# An antibody Fv against a RepL domain-containing protein

The target was a plasmid replication protein RepL domain-containing protein from Bacillota, possibly a single domain of it. The site lay near the C terminus of the sequence and comprised an acidic helical face with adjoining strands and loops.

Target sequence: MYWAAIIRETFSKLYKDNINGAGYRVFFFLCSEANIDTNIASVSQKRIAEVLGMNKSTVSKAIHLLLDDQYLARTSSGFMINPNLIYAGKGYENEREALREDFSDNLTKIGINQKFELDEETGQLEEPFR

Starting Fv: VH: EVKLLESGPGLVQPSQTLSLTCTVSGFSLTSYSVSWVRQPPGKGLEWIAAIRHKGILEYNSALKSRLSINRDTSKSQVFLKMNSLQTEDTAIYFCTRLRYSGNIDYWGPGTMVTVSS VL: DIQMTQSPPSLSASLGDKVTITCQASQDIINYLAWYQQKPGKAPRQLIRYVKKLNLGTPSRFSGSGSGRDFSFSISNVASEDIASYYCLQNLKGPTFGAGTKLEIK

Folding the sequences together gives this model.
Amino acid sequence: MYWAAIIRETFSKLYKDNINGAGYRVFFFLCSEANIDTNIASVSQKRIAEVLGMNKSTVSKAIHLLLDDQYLARTSSGFMINPNLIYAGKGYENEREALREDFSDNLTKIGINQKFELDEETGQLEEPFR
Amino acid sequence: EVKLLESGPGLVQPSQTLSLTCTVSGFSLTSYSVSWVRQPPGKGLEWIAAIRHKGILEYNSALKSRLSINRDTSKSQVFLKMNSLQTEDTAIYFCTRLRYSGNIDYWGPGTMVTVSS
Amino acid sequence: DIQMTQSPPSLSASLGDKVTITCQASQDIINYLAWYQQKPGKAPRQLIRYVKKLNLGTPSRFSGSGSGRDFSFSISNVASEDIASYYCLQNLKGPTFGAGTKLEIK
């Protein structure tokens, strides 16, 4: 499959959360780097700064915004793109469940509660965890 | 299209080991977790064990010393073993599909296990 | 372990009544609470997840509320097909069912 899958409600979240231009650039770069099987972009903040021509403080602030709103979760090797929002590759039904479990586990490892999930029946992002 | 089907011995004697098999179809064991829930006749539901998509094992703490859960992903089968059976282990045993959120979205029809001399 | 105290153990209602079932957790379970229906001789099915989120196909007369430790499940306009046992389930730590509530129509 040549396609990444973006959930339609992701566009609404992006403009409502009001992440800045640097935030959008960092997010899309990480989406482009994400492994199609794991949704993980194995890249350091230093590497992000180098590729995008941004200083380190700008990248750090962008990453914090993306983590706070759970576009990303930290992993041991980089950043996992939230599979309730975007699949880097396949996005078949049986693969989506495993990816969402992995994302939830990455949050739980550091004591963070998941804030939302995709309702696959309606296509809406639901916030049942608050 | 999602189906889970339990199979087991029906009647077993005290002190023996229970072996149950759940055969699933319509989903992959490498993508979804499977759990076991039991219900003694006329009583409530009790969660027993689960095996997550990555193979992580979870057990009811009160039963953990007697339980073993395993799978064969290529055959779409999950196995539950329970040692040292007693009469209070008599129940219907359900195989279930467990979502990452902890929700159970599909249940098998259950298999009755009677522990009796 | 988290205990779930469900009450009442049984209910008798007339058609069209509103009934309410409660569950209390022994500790804060946030919103990790679901409600299951089990008709006689059948496997249970989930009606509500995350306290108040109705599953697809759950009639709108079913509702859930609560947070933290105290949770409620209600059926407005009780119908004959609602004859069943109802269970809450917490799934924050080592899933635990409530003892169940048997609903009968008088």
């Amino acid at each position: 499959m040549y396609w990444a899958a973006i959930i339609r409600e992701t566009f609404s979240k992006l403009y409502k959360d009001n992440i800045n231009g640097a935030g959008y650039r960092v997010f899309f770069f990480l989406c482009s780097e994400a492994n199609i099987d794991t949704n993980i972009a194995s890249v350091s903040q230093k590497r992000i700064a180098e590729v995008l021509g941004m200083n380190k403080s700008t990248v750090s602030k962008a990453i914090h915004l993306l983590l706070d709103d759970q576009y990303l979760a930290r992993t041991s090797s980089g950043f996992m793109i939230n599979p309730n929002l975007i699949y880097a590759g396949k996005g078949y039904e049986n693969e989506r469940e495993a990816l969402r479990e992995d994302f939830s586990d990455n949050l739980t490892k550091i004591g963070i509660n998941q804030k939302f999930e995709l309702d696959e029946e309606t296509g809406q992002l639901e916030e049942p965890f608050r | 299209e999602v189906k889970l089907l339990e199979s087991g011995p029906g009647l077993v004697q005290p002190s023996q080991t229970l072996s149950l098999t759940c055969t699933v179809s319509g989903f992959s064991l490498t993508s979804y977790s499977v759990s076991w829930v039991r219900q003694p006749p006329g009583k409530g539901l009790e969660w027993i064990a689960a095996i997550r998509h990555k193979g992580i094992l979870e057990y009811n703490s009160a039963l953990k010393s007697r339980l073993s859960i395993n799978r064969d992903t290529s055959k779409s089968q999950v196995f539950l073993k329970m040692n040292s059976l007693q009469t209070e282990d008599t129940a219907i045993y359900f195989c279930t599909r467990l979502r990452y959120s902890g929700n159970i979205d599909y249940w098998g029809p259950g298999t009755m296990v009677t522990v009796s001399s | 372990d988290i205990q779930m105290t469900q009450s009442p153990p049984s209910l008798s209602a007339s058609l069209g009544d509103k009934v309410t079932i409660t569950c209390q957790a022994s500790q804060d379970i946030i919103n990790y609470l679901a409600w299951y229906q089990q008709k006689p001789g059948k496997a249970p099915r989930q009606l509500i997840r995350y306290v108040k989120k109705l599953n697809l196909g759950t009639p709108s007369r079913f509702s859930g509320s609560g947070s933290g430790r105290d949770f409620s499940f209600s059926i407005s306009n009780v119908a004959s097909e609602d004859i069943a046992s109802y269970y809450c389930l917490q799934n924050l730590k080592g899933p635990t069912f409530g003892a169940g509530t048997k609903l009968e129509i008088k």

HC and LC denote the antibody's heavy and light chains, each numbered sequentially as shown. All structures and binding effects were predicted by computation, and none was measured. Each mutant was made from and compared with the template, the best design up to that point.

## CDR-H3 and the first loop of each chain

The first mutant combined HC R99->L and S101->T. HC R99 had formed a salt bridge with target E97 while lying near the like-charged target R100, and HC S101 had grazed target E117. The mutant was predicted to bind more tightly and became the template. HC L99 still packed against target E97, HC T101 remained marginal, and HC Y100 gained a hydrogen bond to target Q114. That bond or reduced repulsion may have helped.

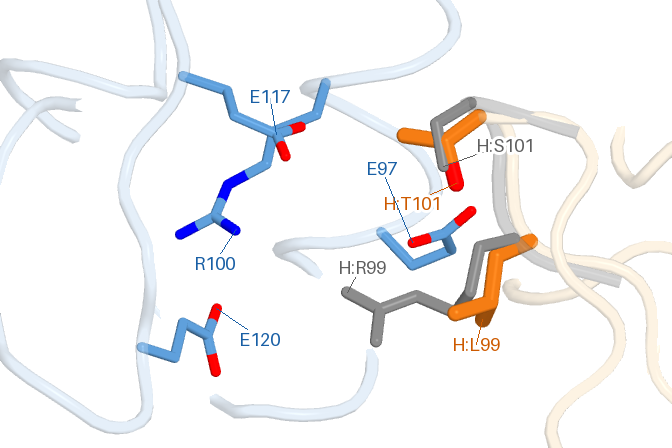
HC R99->L and S101->T are shown near target E97, R100 and E117, with old side chains gray, new ones orange and target residues blue. Here and below, any dashes link polar atoms that lie close in one sampled model; the text goes by what most predictions agree on, which may be fewer bonds.

Next came HC Y32->F and LC I30->L. The tyrosine had rested against target E97, and the isoleucine had brushed target N113 and F129. Predicted binding was essentially unchanged, so the template stayed. HC F32 kept the packing, suggesting that the ring sufficed, while LC L30 settled against target F129.

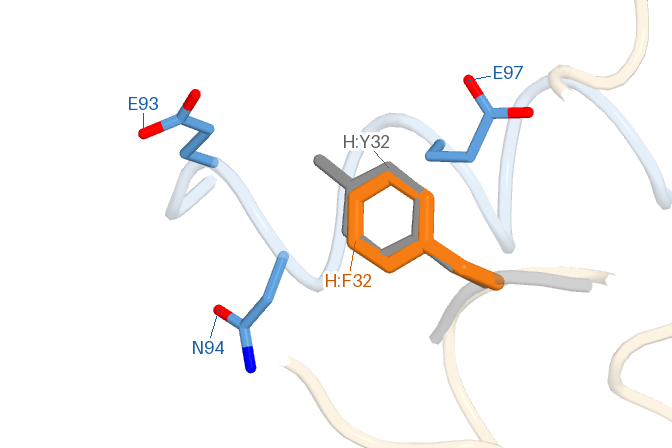
HC Y32->F is shown beside target E93, N94 and E97.

HC L99->R was then joined by LC I30->L and Y32->L. HC L99 had packed against target E97 and LC Y32 against target F129, while LC I30 had skimmed target N113 and F129. Tighter binding was predicted, and all three changes were kept. HC R99 recovered its salt bridge, and LC L30 lay against target T108 and G111, with a backbone hydrogen bond to target N113. LC L32 made little contact, but LC K52 and L92 reached target R130 and T108, respectively. The smaller residue at LC 32 may have let the light chain settle differently, outweighing losses such as the bond from HC H53 to target D102.

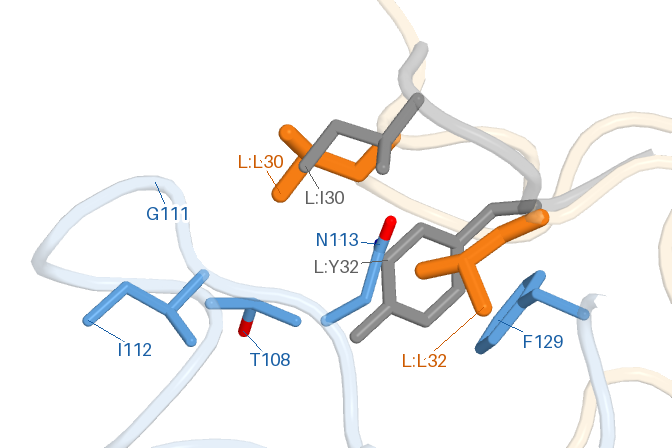
LC I30->L and Y32->L are shown near target T108, G111, N113 and F129, with the old binder laid onto the new pose.

## CDR-H2, CDR-H3 and the light-chain loops

HC R52->K and LC N31->F altered an arginine paired with target E101 and an asparagine resting on target F129. This mutant was predicted to bind much more weakly and was dropped. It could not be placed reliably on the target, so contacts offered no explanation.

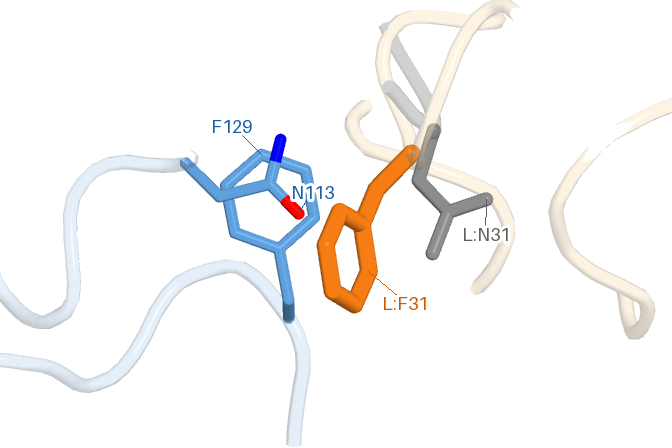
LC N31->F is overlaid on the template's pose near target N113 and F129.

Another mutant carried HC T101->S with LC L32->Y, K93->E and P95->T. HC T101 had grazed target E117, and LC L32 target T108 and F129; the other two lacked steady contacts. Much weaker binding was predicted, and the template stood. No dependable pose emerged, although replacing lysine with glutamate could have been unfavorable near an acidic site.

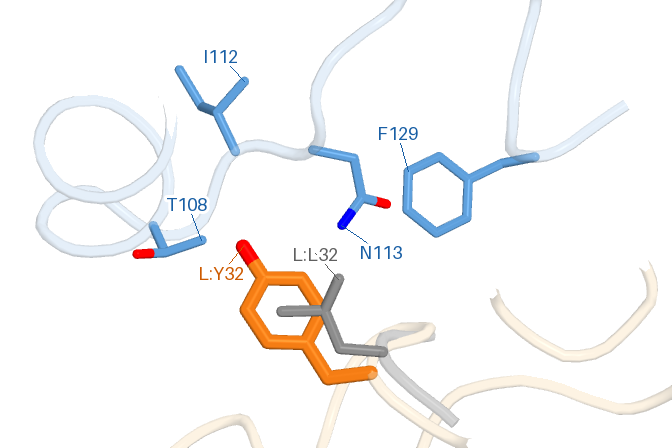
LC L32->Y is overlaid on the template's pose near target T108, I112, N113 and F129.

HC Y100->R and G102->Y were combined with LC Y50->N and L92->V. HC Y100 had lain along target E97, R100, E101 and S104, and LC Y50 against target P128 and F129; both had hydrogen-bonded to target E117. LC L92 had touched target T108, whereas HC G102 had no steady partner. Predicted to bind more tightly, this mutant became the template. HC R100 formed a salt bridge with target D105, made a backbone hydrogen bond to target E101 and packed along target S104 and T108. LC N50 kept the loop packing, while HC Y102 and LC V92 made only glancing contact. Target E117 now paired with HC T101 and LC R49, and HC H53 regained target D102, though HC R52 lost its bridge. Arginine's long, positive side chain plausibly suited the acidic helix, but its contribution was not isolated.

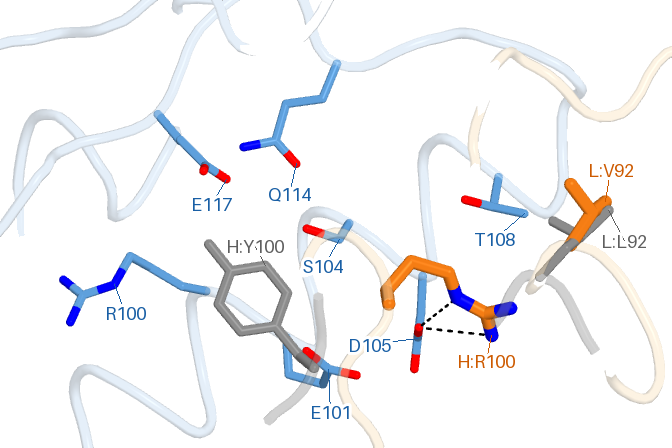
HC Y100->R and LC L92->V are shown with target E101, S104, D105, T108 and E117.

## The target helix and its adjoining loops

The next changes were HC S28->Q, Y32->T, H53->Y and T101->H. The serine had skimmed target N94, and the other three had hydrogen-bonded to target E97, D102 and E117, respectively. The mutant was set aside, being predicted to bind far more weakly. Its pose was uncertain, so disruption of those bonds remained only a possible cause.

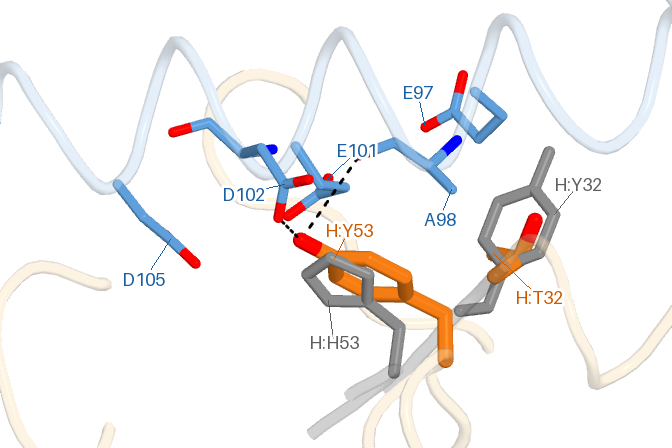
HC H53->Y and Y32->T are shown near target E97, A98, E101 and D102.

HC Y32->F was then tested alone, the tyrosine having both packed against and hydrogen-bonded to target E97. Binding was predicted to be about the same, and the template was retained. Phenylalanine preserved only the packing, which implied that the hydroxyl added little.

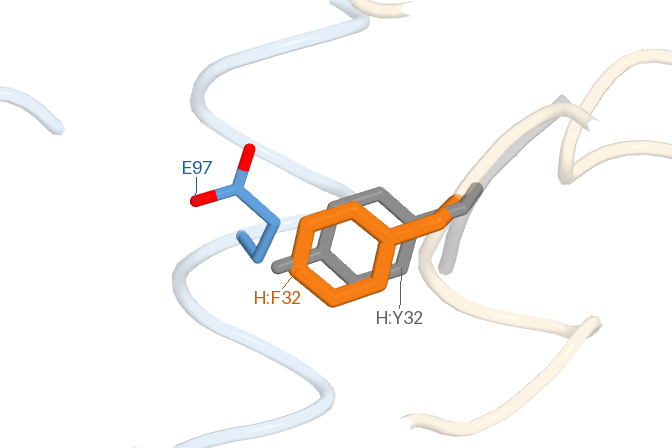
HC Y32->F is shown against target E97.

HC R99->F accompanied LC L30->F. In this template the arginine had only brushed target E101, while the leucine had nestled against target T108, G111 and N113. The pair was predicted to bind much more weakly and was discarded. No reliable complex was obtained; lost charge or crowding by either ring could have been responsible.

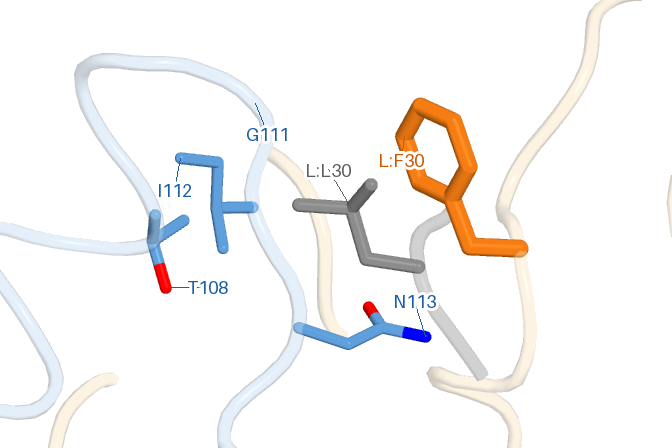
LC L30->F is overlaid on the template's pose beside target T108, G111, I112 and N113.

The single change HC K54->N replaced a lysine that had packed against target D102 and formed a salt bridge with it. The prediction was tighter binding, and the change was carried forward. HC N54 scarcely reached target D102, so the contacts did not explain the gain.

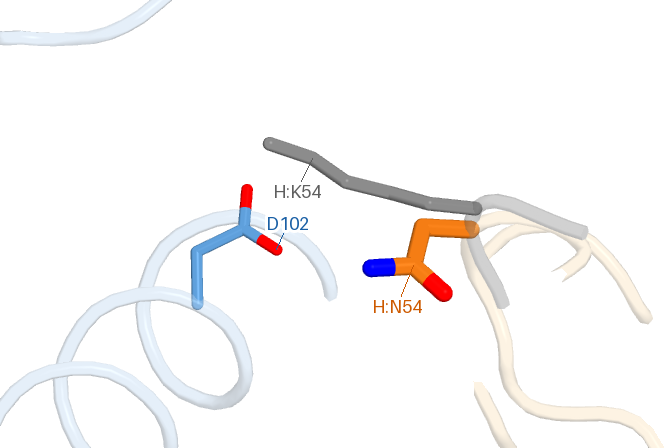
HC K54->N is shown beside target D102.

HC H53->R and R100->P were made with LC K52->R and K53->Y. HC H53 had contacted target A98, E101 and D102, and HC R100 had bridged to target D105. The two lysines had engaged target F129 and E126, respectively. Far weaker binding was predicted, leaving the template in place. The pose was unresolved, but proline would have removed a salt bridge and might have distorted CDR-H3.

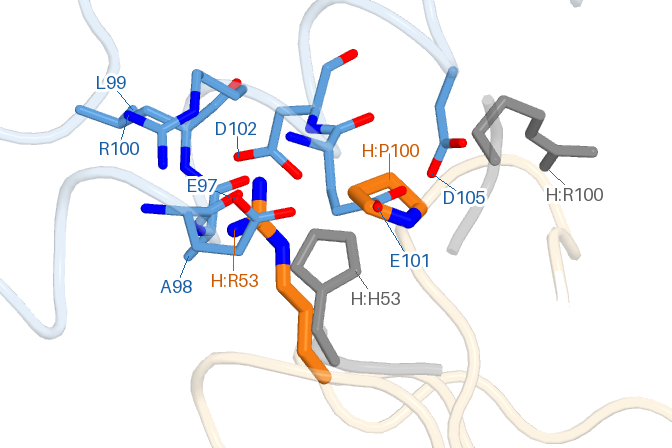
HC H53->R and R100->P are overlaid on the template's pose near target A98, E101, D102 and D105.

HC R99->K was paired with LC L30->F. The arginine had by now resumed its bridge to target E97, and the leucine still lay against target T108, G111 and N113. This mutant was predicted to bind much more weakly and was not kept. Again no trustworthy pose emerged. Because lysine preserved the charge, suspicion fell on the recurring phenylalanine, although it was never tested alone.

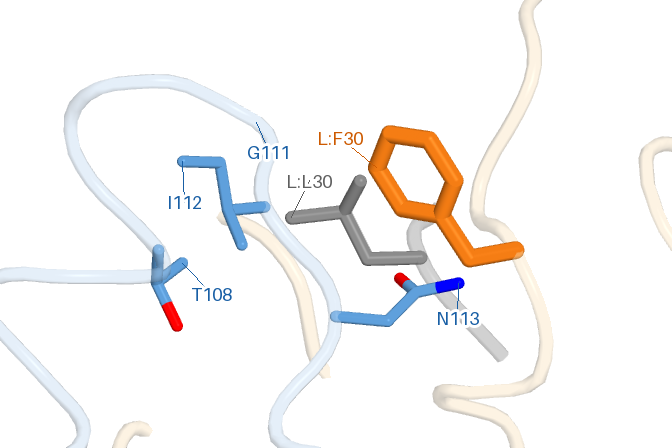
LC L30->F is shown with target T108, G111, I112 and N113.

## Heavy-chain contacts along the helix

HC S31->T and R100->Y replaced a serine bonded to the backbone of target N94 and the arginine paired with target D105. Predicted binding was far weaker, and neither change was adopted. HC T31 packed against target N94 and E97 without the hydrogen bond. HC Y100 lay along the helix but offered target D105 a neutral hydrogen bond in place of a salt bridge. Added packing apparently could not make up for the lost polar interactions.

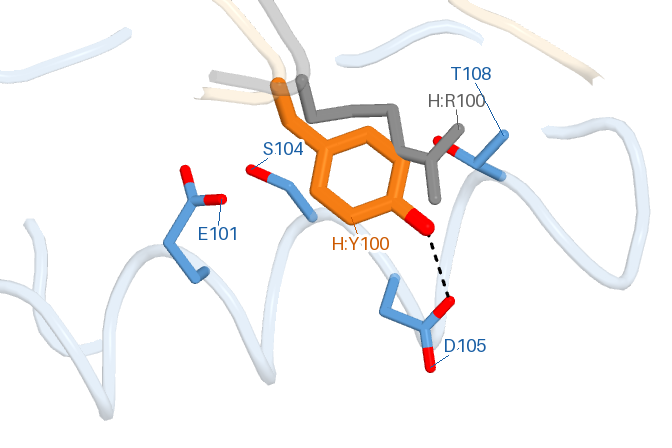
HC R100->Y is shown with target E101, S104, D105 and T108.

HC S31->E, R99->S and Y102->N came together with LC L30->K. The heavy-chain residues had met target N94, E97 and, faintly, E117, respectively; the leucine had touched target T108, G111 and N113. The mutant was predicted to bind much more weakly, so the template remained. It had no credible pose, though a more negative heavy chain may have been repelled by the helix.

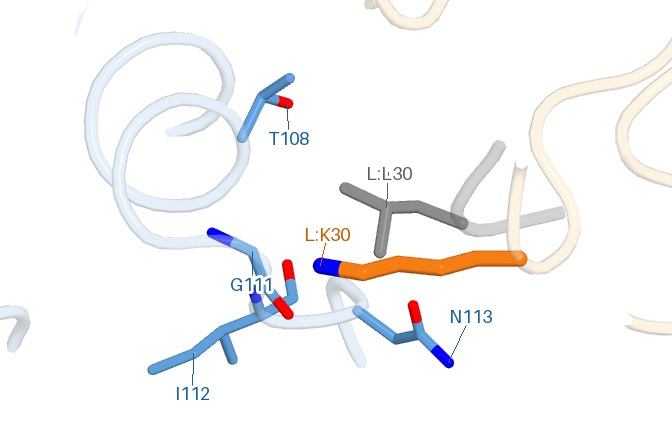
LC L30->K is overlaid on the template's pose near target T108, G111, I112 and N113.

HC R52->K and N54->R changed an arginine that by then had no steady partner and an asparagine that had grazed target D102. This pair was predicted to bind more tightly and was kept. HC K52 formed salt bridges with target E101 and D105, and HC R54 with target D102. Charge pairing probably helped, although asparagine's earlier advantage over lysine at HC 54 showed that charge alone was not enough.

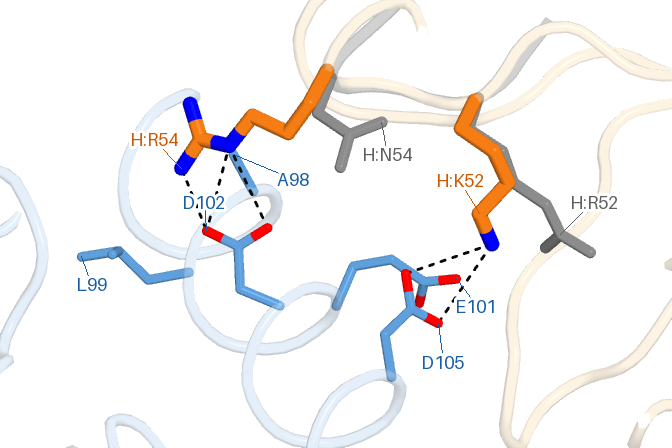
HC R52->K and N54->R are shown with target E101, D102 and D105.

## The whole interface

That last mutant was the best design overall, predicted to bind far more tightly than the starting Fv through a confidently modelled interface.

Final Fv: VH: EVKLLESGPGLVQPSQTLSLTCTVSGFSLTSYSVSWVRQPPGKGLEWIAAIKHRGILEYNSALKSRLSINRDTSKSQVFLKMNSLQTEDTAIYFCTRLRRTYNIDYWGPGTMVTVSS VL: DIQMTQSPPSLSASLGDKVTITCQASQDILNLLAWYQQKPGKAPRQLIRNVKKLNLGTPSRFSGSGSGRDFSFSISNVASEDIASYYCLQNVKGPTFGAGTKLEIK

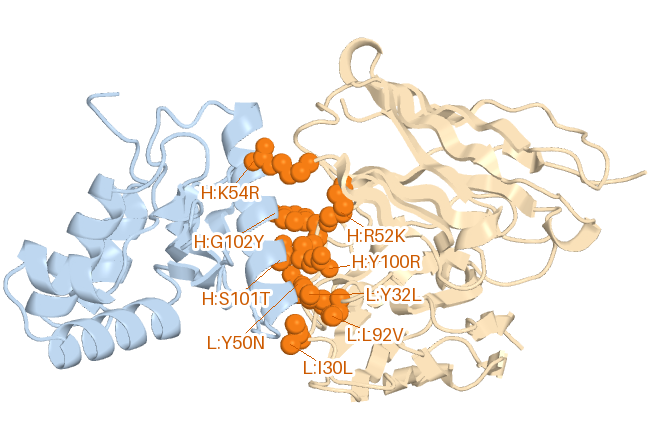
The final complex is shown with the target pale blue, the binder pale orange and side chains that differ from the start as orange spheres.

The predictions favored positive side chains placed to reach the helix's carboxylates: HC R99 for target E97, HC K52 for target E101 and D105, HC R54 for target D102, and HC R100 for target D105. Most of this evidence came from combined changes, and HC 54 also accepted neutral asparagine. HC S31, H53 and T101 supplied hydrogen bonds, and either tyrosine or phenylalanine served at HC 32.

On the light chain, the predictions favored leucine at LC 30 against the target stretch from T108 to N113, accompanied by leucine at LC 32. LC N50 lay against target P128, while the basic LC R49 and K53 paired with target E117 and E126. They disfavored combinations that put phenylalanine or lysine at LC 30, introduced glutamate, or replaced HC R100 or the heavy chain's hydrogen-bonding residues.